The target is a PucR C-terminal helix-turn-helix domain-containing protein from Fusobacterium, and the sequence here may cover just one domain of it.

Target sequence: MDLELLFLNLKKNAIENFKNKVLENISEKDFEEFSNILSVYEEENGSVIHAAEKLFMHKNTLQYKLNKIKRLSGYDPRNLKDFTILSLAFKLKNLE

The binder is a nanobody, which starts as: EVQLVESGGGLVQAGGSLRLSCVASGIVNGLKAMAWYRQPPGNERDWVATIRRRGTTYADSVKGRFTVSRDNAKNTLYLQMNSLEPEDTATYYCWDHDRVIWGQGTLVTVSS

The two are predicted to dock like this:
Amino acid sequence: MDLELLFLNLKKNAIENFKNKVLENISEKDFEEFSNILSVYEEENGSVIHAAEKLFMHKNTLQYKLNKIKRLSGYDPRNLKDFTILSLAFKLKNLE
Amino acid sequence: EVQLVESGGGLVQAGGSLRLSCVASGIVNGLKAMAWYRQPPGNERDWVATIRRRGTTYADSVKGRFTVSRDNAKNTLYLQMNSLEPEDTATYYCWDHDRVIWGQGTLVTVSS
């Protein structure tokens, strides 16, 4: 086994384990919806009001969906540390 | 500056078909993650379908009837809509995920 192939496999497994920890209870349909929400929420600097406007939804609908992300992933998008974890996991999956 | 312009909307009878186009201008590296949304009259904007490198994903309400495709040489995203129903009546919007921008929309009206 080539040593470079071993490093690629270890890195790949670590990335997969991280993604699975965050995303394992999120369906592909929910992933697409949540990915858009998280992108807009980031773009609008965590403002629920401005993000809801850009997403063309009521702020209560956006809050419900943010709560759903928390329930399914275990990470609250409104918490800065948790958002960083969510954002990384979603970005890694979007690169596939 | 990147701009998205949708076209192809119109009036169609139930059971009919339409093909929507979304032309992206000002893109250097081609289209990546793109989506279609729709906004029925008096309602919120709903996700319809997403196309990524890894494949396409559809909302349950359109699966089997709608197909997303793209032509990277023309920076154009397509939505083929078959077996249209009155409930498909909406303004359809193109969405660029990475750039976080909407198109201006194209109206689709499905009459019974």

The site is mostly helical. It includes the target's charged Glu28, Lys29 and Glu32, continues through Ser35, Asn36, Ser39, Val40 and Glu43, and takes in residues around Phe56 and near the C-terminus. Numbering is sequential along each chain and follows no antibody scheme. All structures here are computed, and every outcome comes from scoring a modelled interface, with nothing measured. Each step makes one swap in the incumbent, the best design so far.

Step 1. What does H97L do in the binder's CDR3?

Prediction: The variant is level with the incumbent by the score and is not kept. His97 rests against the target's Ser35 and hydrogen-bonds to Asn36. Leucine only touches Asn36, while the binder's Trp102 gains contact with the target's Leu55. The histidine's hydrogen bond seems replaceable.

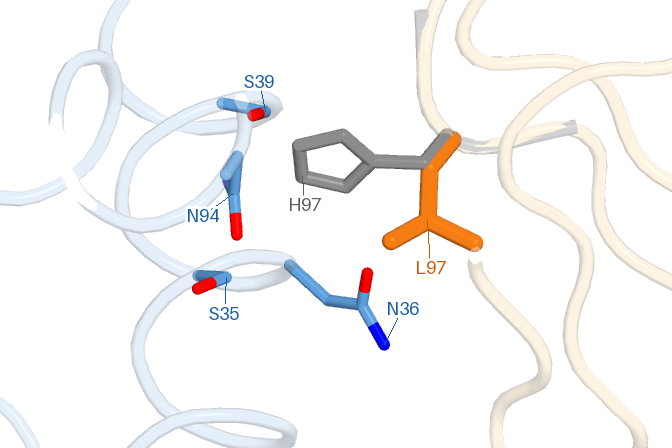
H97L, with the old side chain in gray, the new one in orange and target Ser35, Asn36, Ser39 and Asn94 in blue. Dashes in these pictures mark polar contacts in a single prediction; some don't hold up in repeat predictions, and the text doesn't count them.

Step 2. How does T50R, in CDR2, fare?

Prediction: It is far inferior by the score. Thr50 sits against the target's Glu32, and with arginine there the nanobody has no reliable modelled placement. A positive charge might seem to suit the glutamate, but the long side chain probably lacks room.

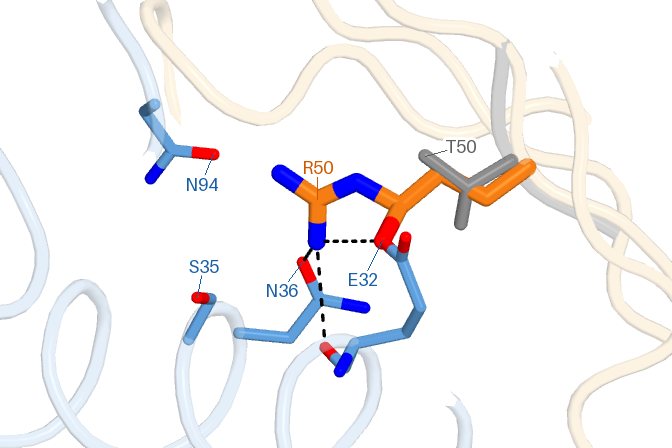
T50R beside target Glu32, Ser35, Asn36 and Asn94.

Step 3. What follows from H97F?

Prediction: By the score it is about a tie, so His97 stays. Phenylalanine lies against the target's Ser35 and Asn36 but cannot form the histidine's hydrogen bond. The binder's Val100 gains contact with target Ser39, and its Trp95 loses a hydrogen bond to target Asn36. Added packing may offset the lost polar contacts.

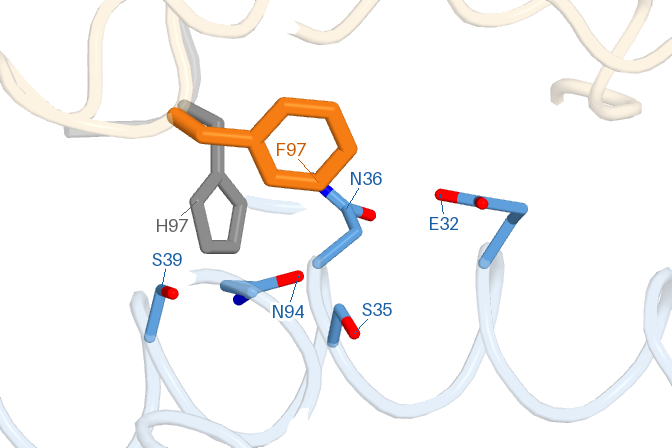
H97F with target Glu32, Ser35, Asn36, Ser39 and Asn94.

Step 4. What is the effect of R52M in CDR2?

Prediction: The score rates it far inferior. Arg52 lies along the target's Glu32, forms a salt bridge with it and hydrogen-bonds to Asn94. Methionine is long and flexible but uncharged, and no trustworthy complex emerges. This suggests that the arginine's charged tip matters.

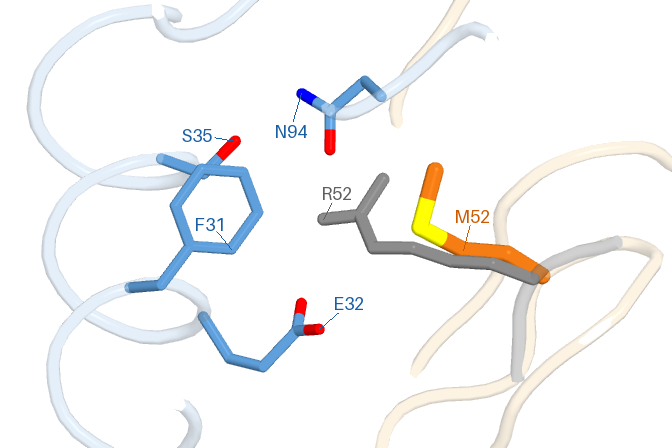
R52M laid onto the earlier design's pose, with target Phe31, Glu32, Ser35 and Asn94.

Step 5. How does the design respond to W95D in CDR3?

Prediction: It becomes far inferior by the score. The binder's Trp95 covers the target's Asn36 and Val40 and hydrogen-bonds to Asn36. With aspartate, the binding arrangement is uncertain. A short, charged group is probably a poor substitute for a broad ring next to a nonpolar valine.

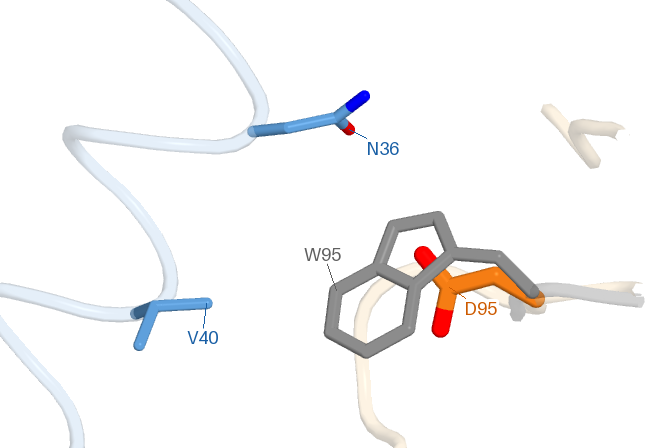
W95D laid onto the earlier design's pose, with target Asn36 and Val40.

Step 6. What about V100D, further along CDR3?

Prediction: This swap is far inferior by the score. Val100 contacts the target's Val40 and Glu43 and makes a backbone hydrogen bond to its Lys54. The variant cannot be placed with confidence, plausibly because aspartate gives up nonpolar packing and brings a negative charge near Glu43.

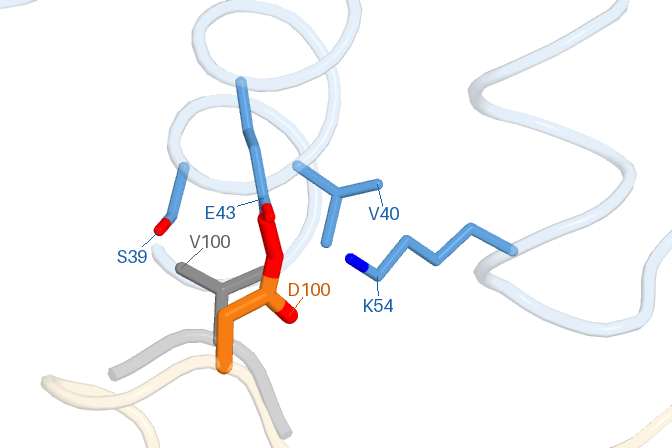
V100D among target Ser39, Val40, Glu43 and Lys54.

Step 7. Where does R52P leave the design?

Prediction: Far inferior by the score, and without a dependable docked structure. Proline cannot reproduce the arginine's bonds to the target's Glu32 and Asn94. It may also distort CDR2, though the methionine result suggests that losing those bonds is damaging enough.

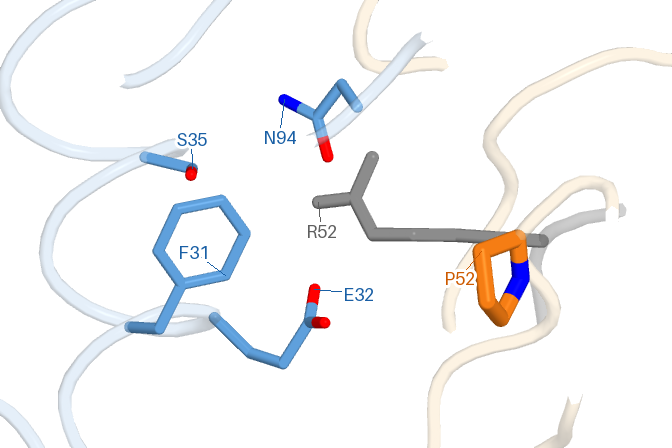
R52P near target Phe31, Glu32, Ser35 and Asn94.

Step 8. How does R52I compare with the incumbent?

Prediction: It too is far inferior by the score. Branched, nonpolar isoleucine offers no charge to the target's Glu32 and no side-chain donor to Asn94, and the model settles on no convincing complex. Replacements of quite different shapes fare alike, which points to the arginine's polar chemistry.

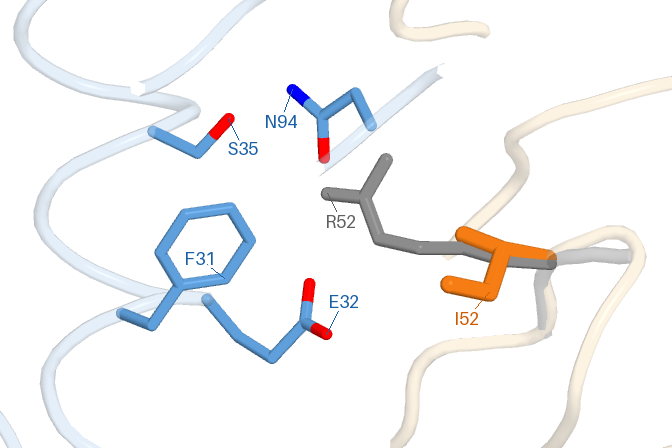
R52I laid onto the earlier design's pose, with target Phe31, Glu32, Ser35 and Asn94.

Step 9. What happens with W95T?

Prediction: The result is far inferior by the score. Threonine can hydrogen-bond in principle, but it is probably too small to span the target's Asn36 and Val40 as tryptophan does. The nanobody's position is left in doubt, so no new contacts can be assigned.

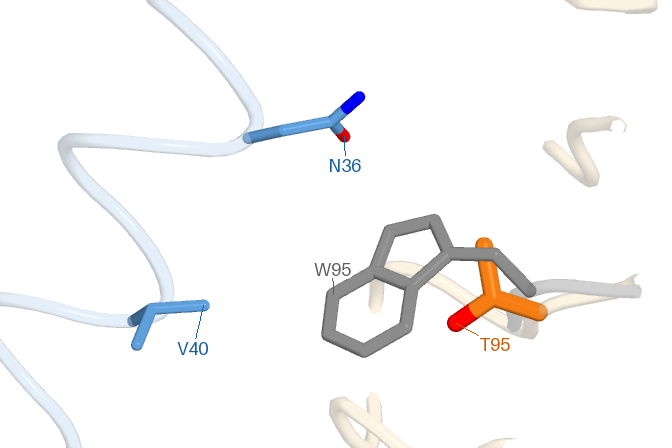
W95T laid onto the earlier design's pose, with target Asn36 and Val40.

Step 10. And what does W95Y give?

Prediction: An inferior design by the score, though less severely so than with aspartate or threonine. Tyrosine keeps both the packing and the hydrogen bond at the target's Asn36 but loses Val40. The binder's Val100 also leaves that valine, and its His97 stops hydrogen-bonding to Asn36. An aromatic ring apparently does part of the job, while the larger indole covers Val40 too.

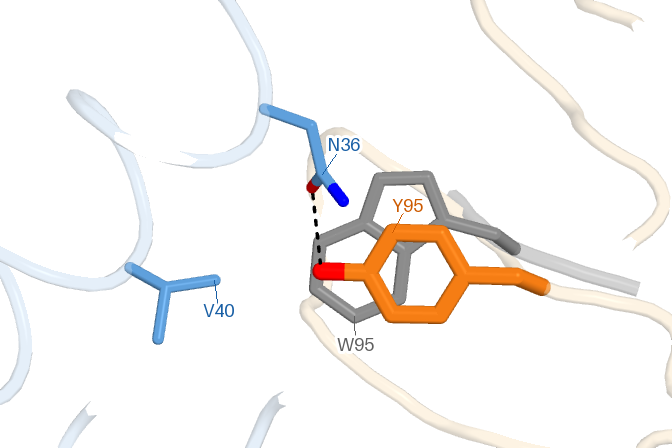
W95Y next to target Asn36 and Val40.

Step 11. What does T57S change in CDR2?

Prediction: It is superior by the score and becomes the incumbent. The binder's Thr57 simply leans on the target's Glu32, whereas serine hydrogen-bonds to it and contacts Glu28. Elsewhere, binder Tyr37 gains a hydrogen bond to the Glu32 backbone, binder Lys63 a salt bridge with Glu28, and binder Val100 a contact with target Ser39. The binder's Trp95 and His97 lose their hydrogen bonds to target Asn36. Closer engagement of the acidic patch may outweigh those losses.

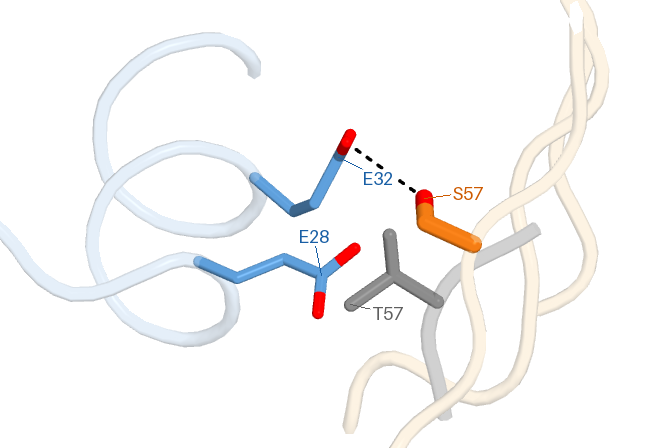
T57S with target Glu28 and Glu32.

Step 12. With Ser57 in place, how does H97N fare?

Prediction: The score finds it superior, and Asn97 is carried forward. In the Ser57 design, His97 touches the target's Ser35 and Asn94 and hydrogen-bonds to Ser39 and Asn94. Asparagine hydrogen-bonds to Ser35 and Ser39, while the salt bridge from binder Lys63 to target Glu28 disappears. A compact polar amide may fit between these serines more easily than a ring.

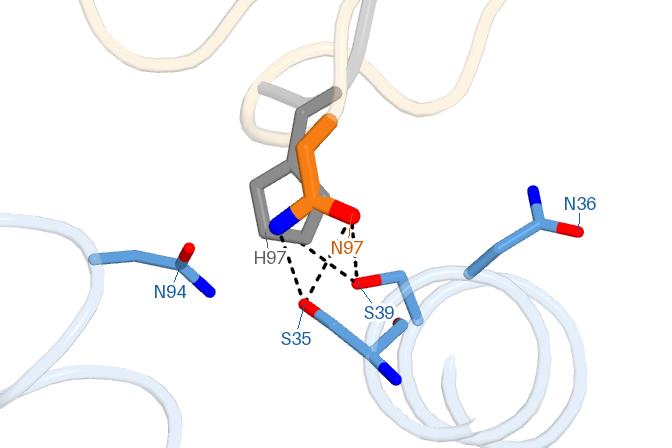
H97N among target Ser35, Asn36, Ser39 and Asn94.

Step 13. What comes of T50G?

Prediction: A design far inferior by the score, so threonine stays. Thr50 now both touches and hydrogen-bonds to the target's Glu32, and glycine makes no lasting contact. Binder Ser57 loses its contact with target Glu28, and binder Asn97 its hydrogen bond to target Ser35. New hydrogen bonds from the framework's Tyr37, Glu44 and Arg45 do not compensate. Taken with T50R, this suggests a space that needs filling by a modest side chain.

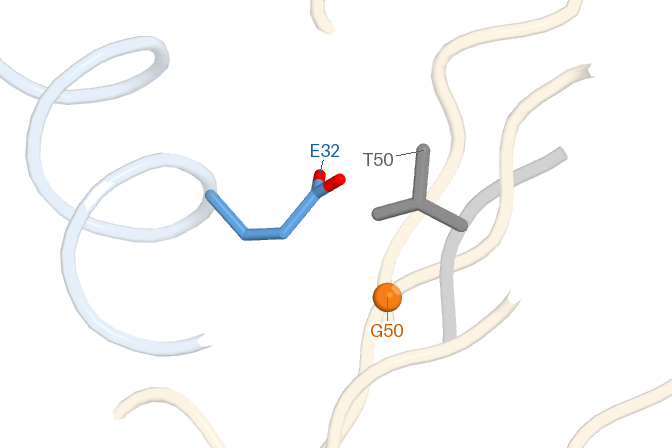
T50G beside target Glu32.

Step 14. How does R53I, in CDR2, affect the design?

Prediction: It is about even by the score and is not adopted. Arg53 hydrogen-bonds to the backbone of the target's Leu95, while isoleucine finds no consistent partner. Binder Arg52 also loses contact with target Phe31, and binder Ser57 its hydrogen bond to target Glu32. Unlike its neighbor Arg52, this arginine appears dispensable.

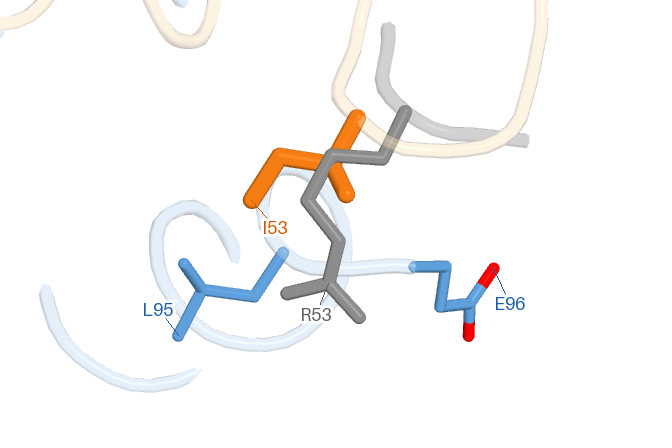
R53I near target Leu95 and Glu96.

Step 15. What is the result of Y58D, also in CDR2?

Prediction: The score is essentially unchanged, and the incumbent stands. Neither tyrosine nor aspartate maintains contact with the target, which probably explains why so large a chemical change matters so little.

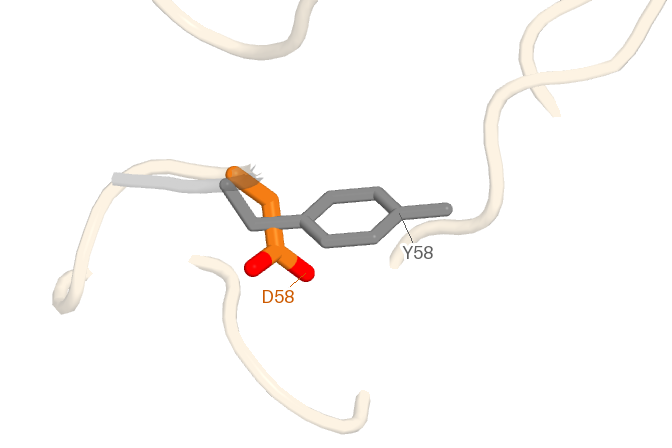
Y58D, with no target residue close enough to be drawn.

Step 16. How does S57V turn out?

Prediction: Valine is superior by the score and joins Asn97 in the new incumbent. Serine's hydrogen bond to the target's Glu32 gives way to packing across Glu28, Lys29 and Glu32. Binder Tyr37 gains a hydrogen bond to target Asn36, and binder Glu44 now touches target His58 and bonds to its backbone. On the other side, binder Thr50 and Asn97 lose hydrogen bonds to target Glu32 and Ser35 respectively, and binder Arg52 leaves target Phe31. Charged residues have nonpolar stems, and valine may cover these better than serine or threonine does.

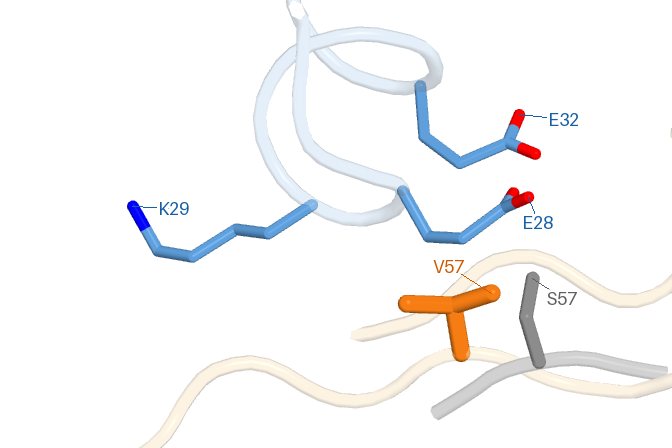
S57V with target Glu28, Lys29 and Glu32.

Step 17. What does N97Y do to this incumbent?

Prediction: It makes the design inferior by the score, and is dropped. Asn97 now only grazes the target's Ser35, Asn36 and Ser39. Tyrosine presses on Ser35 and Asn36 and hydrogen-bonds to the Glu32 backbone. These added contacts do not explain the decline.

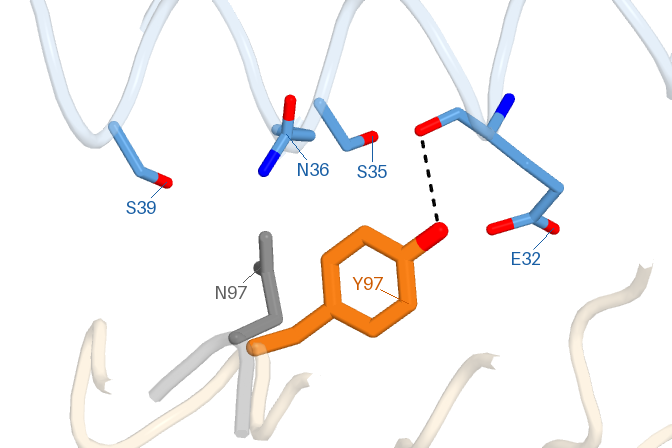
N97Y among target Glu32, Ser35, Asn36 and Ser39.

Step 18. What happens when N97H restores the starting residue?

Prediction: By the score, the variant is far inferior. In place of asparagine's light touch, histidine lies against the target's Ser35 and Asn36 and hydrogen-bonds to Ser35 and Ser39. Binder Trp95 also regains its bond to Asn36. However, the binder's Arg54 parts from the target's Lys93, losing packing and a backbone hydrogen bond along with a close approach of like charges. The ring may shift the binder at that edge's expense, though the contacts do not clearly account for so large a drop.

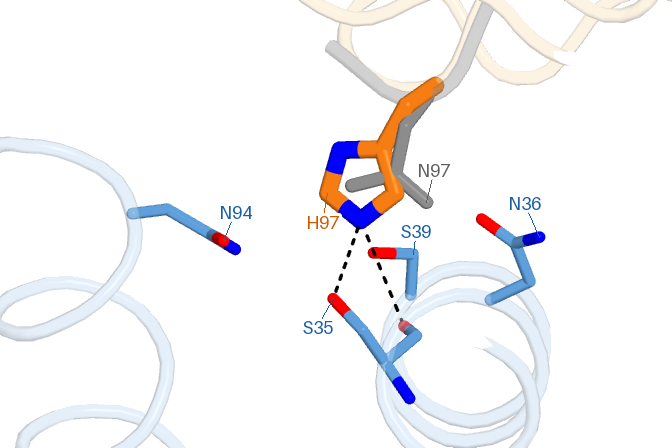
N97H with target Ser35, Asn36, Ser39 and Asn94.

The best design overall is the one from step 16. It carries T57V, reached by way of serine, and H97N, and it is far superior to the start by the score, with a confidently predicted interface.

Final sequence: EVQLVESGGGLVQAGGSLRLSCVASGIVNGLKAMAWYRQPPGNERDWVATIRRRGTVYADSVKGRFTVSRDNAKNTLYLQMNSLEPEDTATYYCWDNDRVIWGQGTLVTVSS

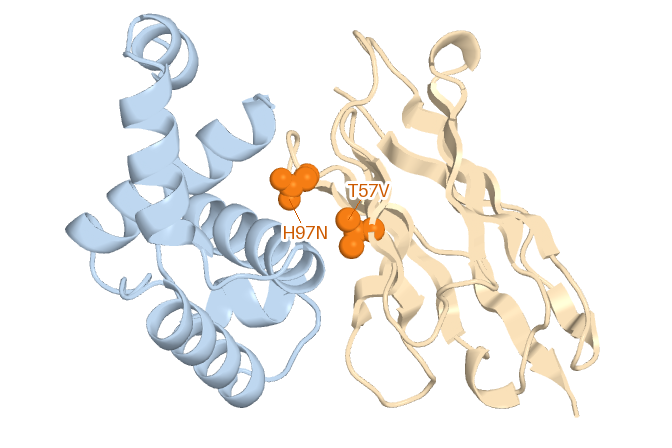
The whole final complex, with the target in pale blue, the binder in pale orange and the changed side chains, Val57 and Asn97, as orange spheres.

For this target, the predictions favor a CDR2 built around the target's Glu32. On the binder, that means arginine at 52 for the salt bridge, a modest side chain such as threonine at 50, and valine at 57 to lie across the charged residues' stems. In CDR3 they favor tryptophan at 95 and nonpolar valine at 100 over the target's Val40, with a compact, polar asparagine at 97. The binder's Arg54 and its framework residues Tyr37, Glu44, Arg45, Trp47 and Trp102 complete the modelled interface, although no swap tests them. Binder positions 53 and 58 tolerate the swaps tried.

The predictions argue against replacing the binder's Arg52 with a nonpolar residue, shrinking its Trp95, putting aspartate at 95 or 100, or going to either extreme of size at 50. Once Val57 is present they also disfavor histidine and tyrosine at 97, even though both make more contact there than asparagine.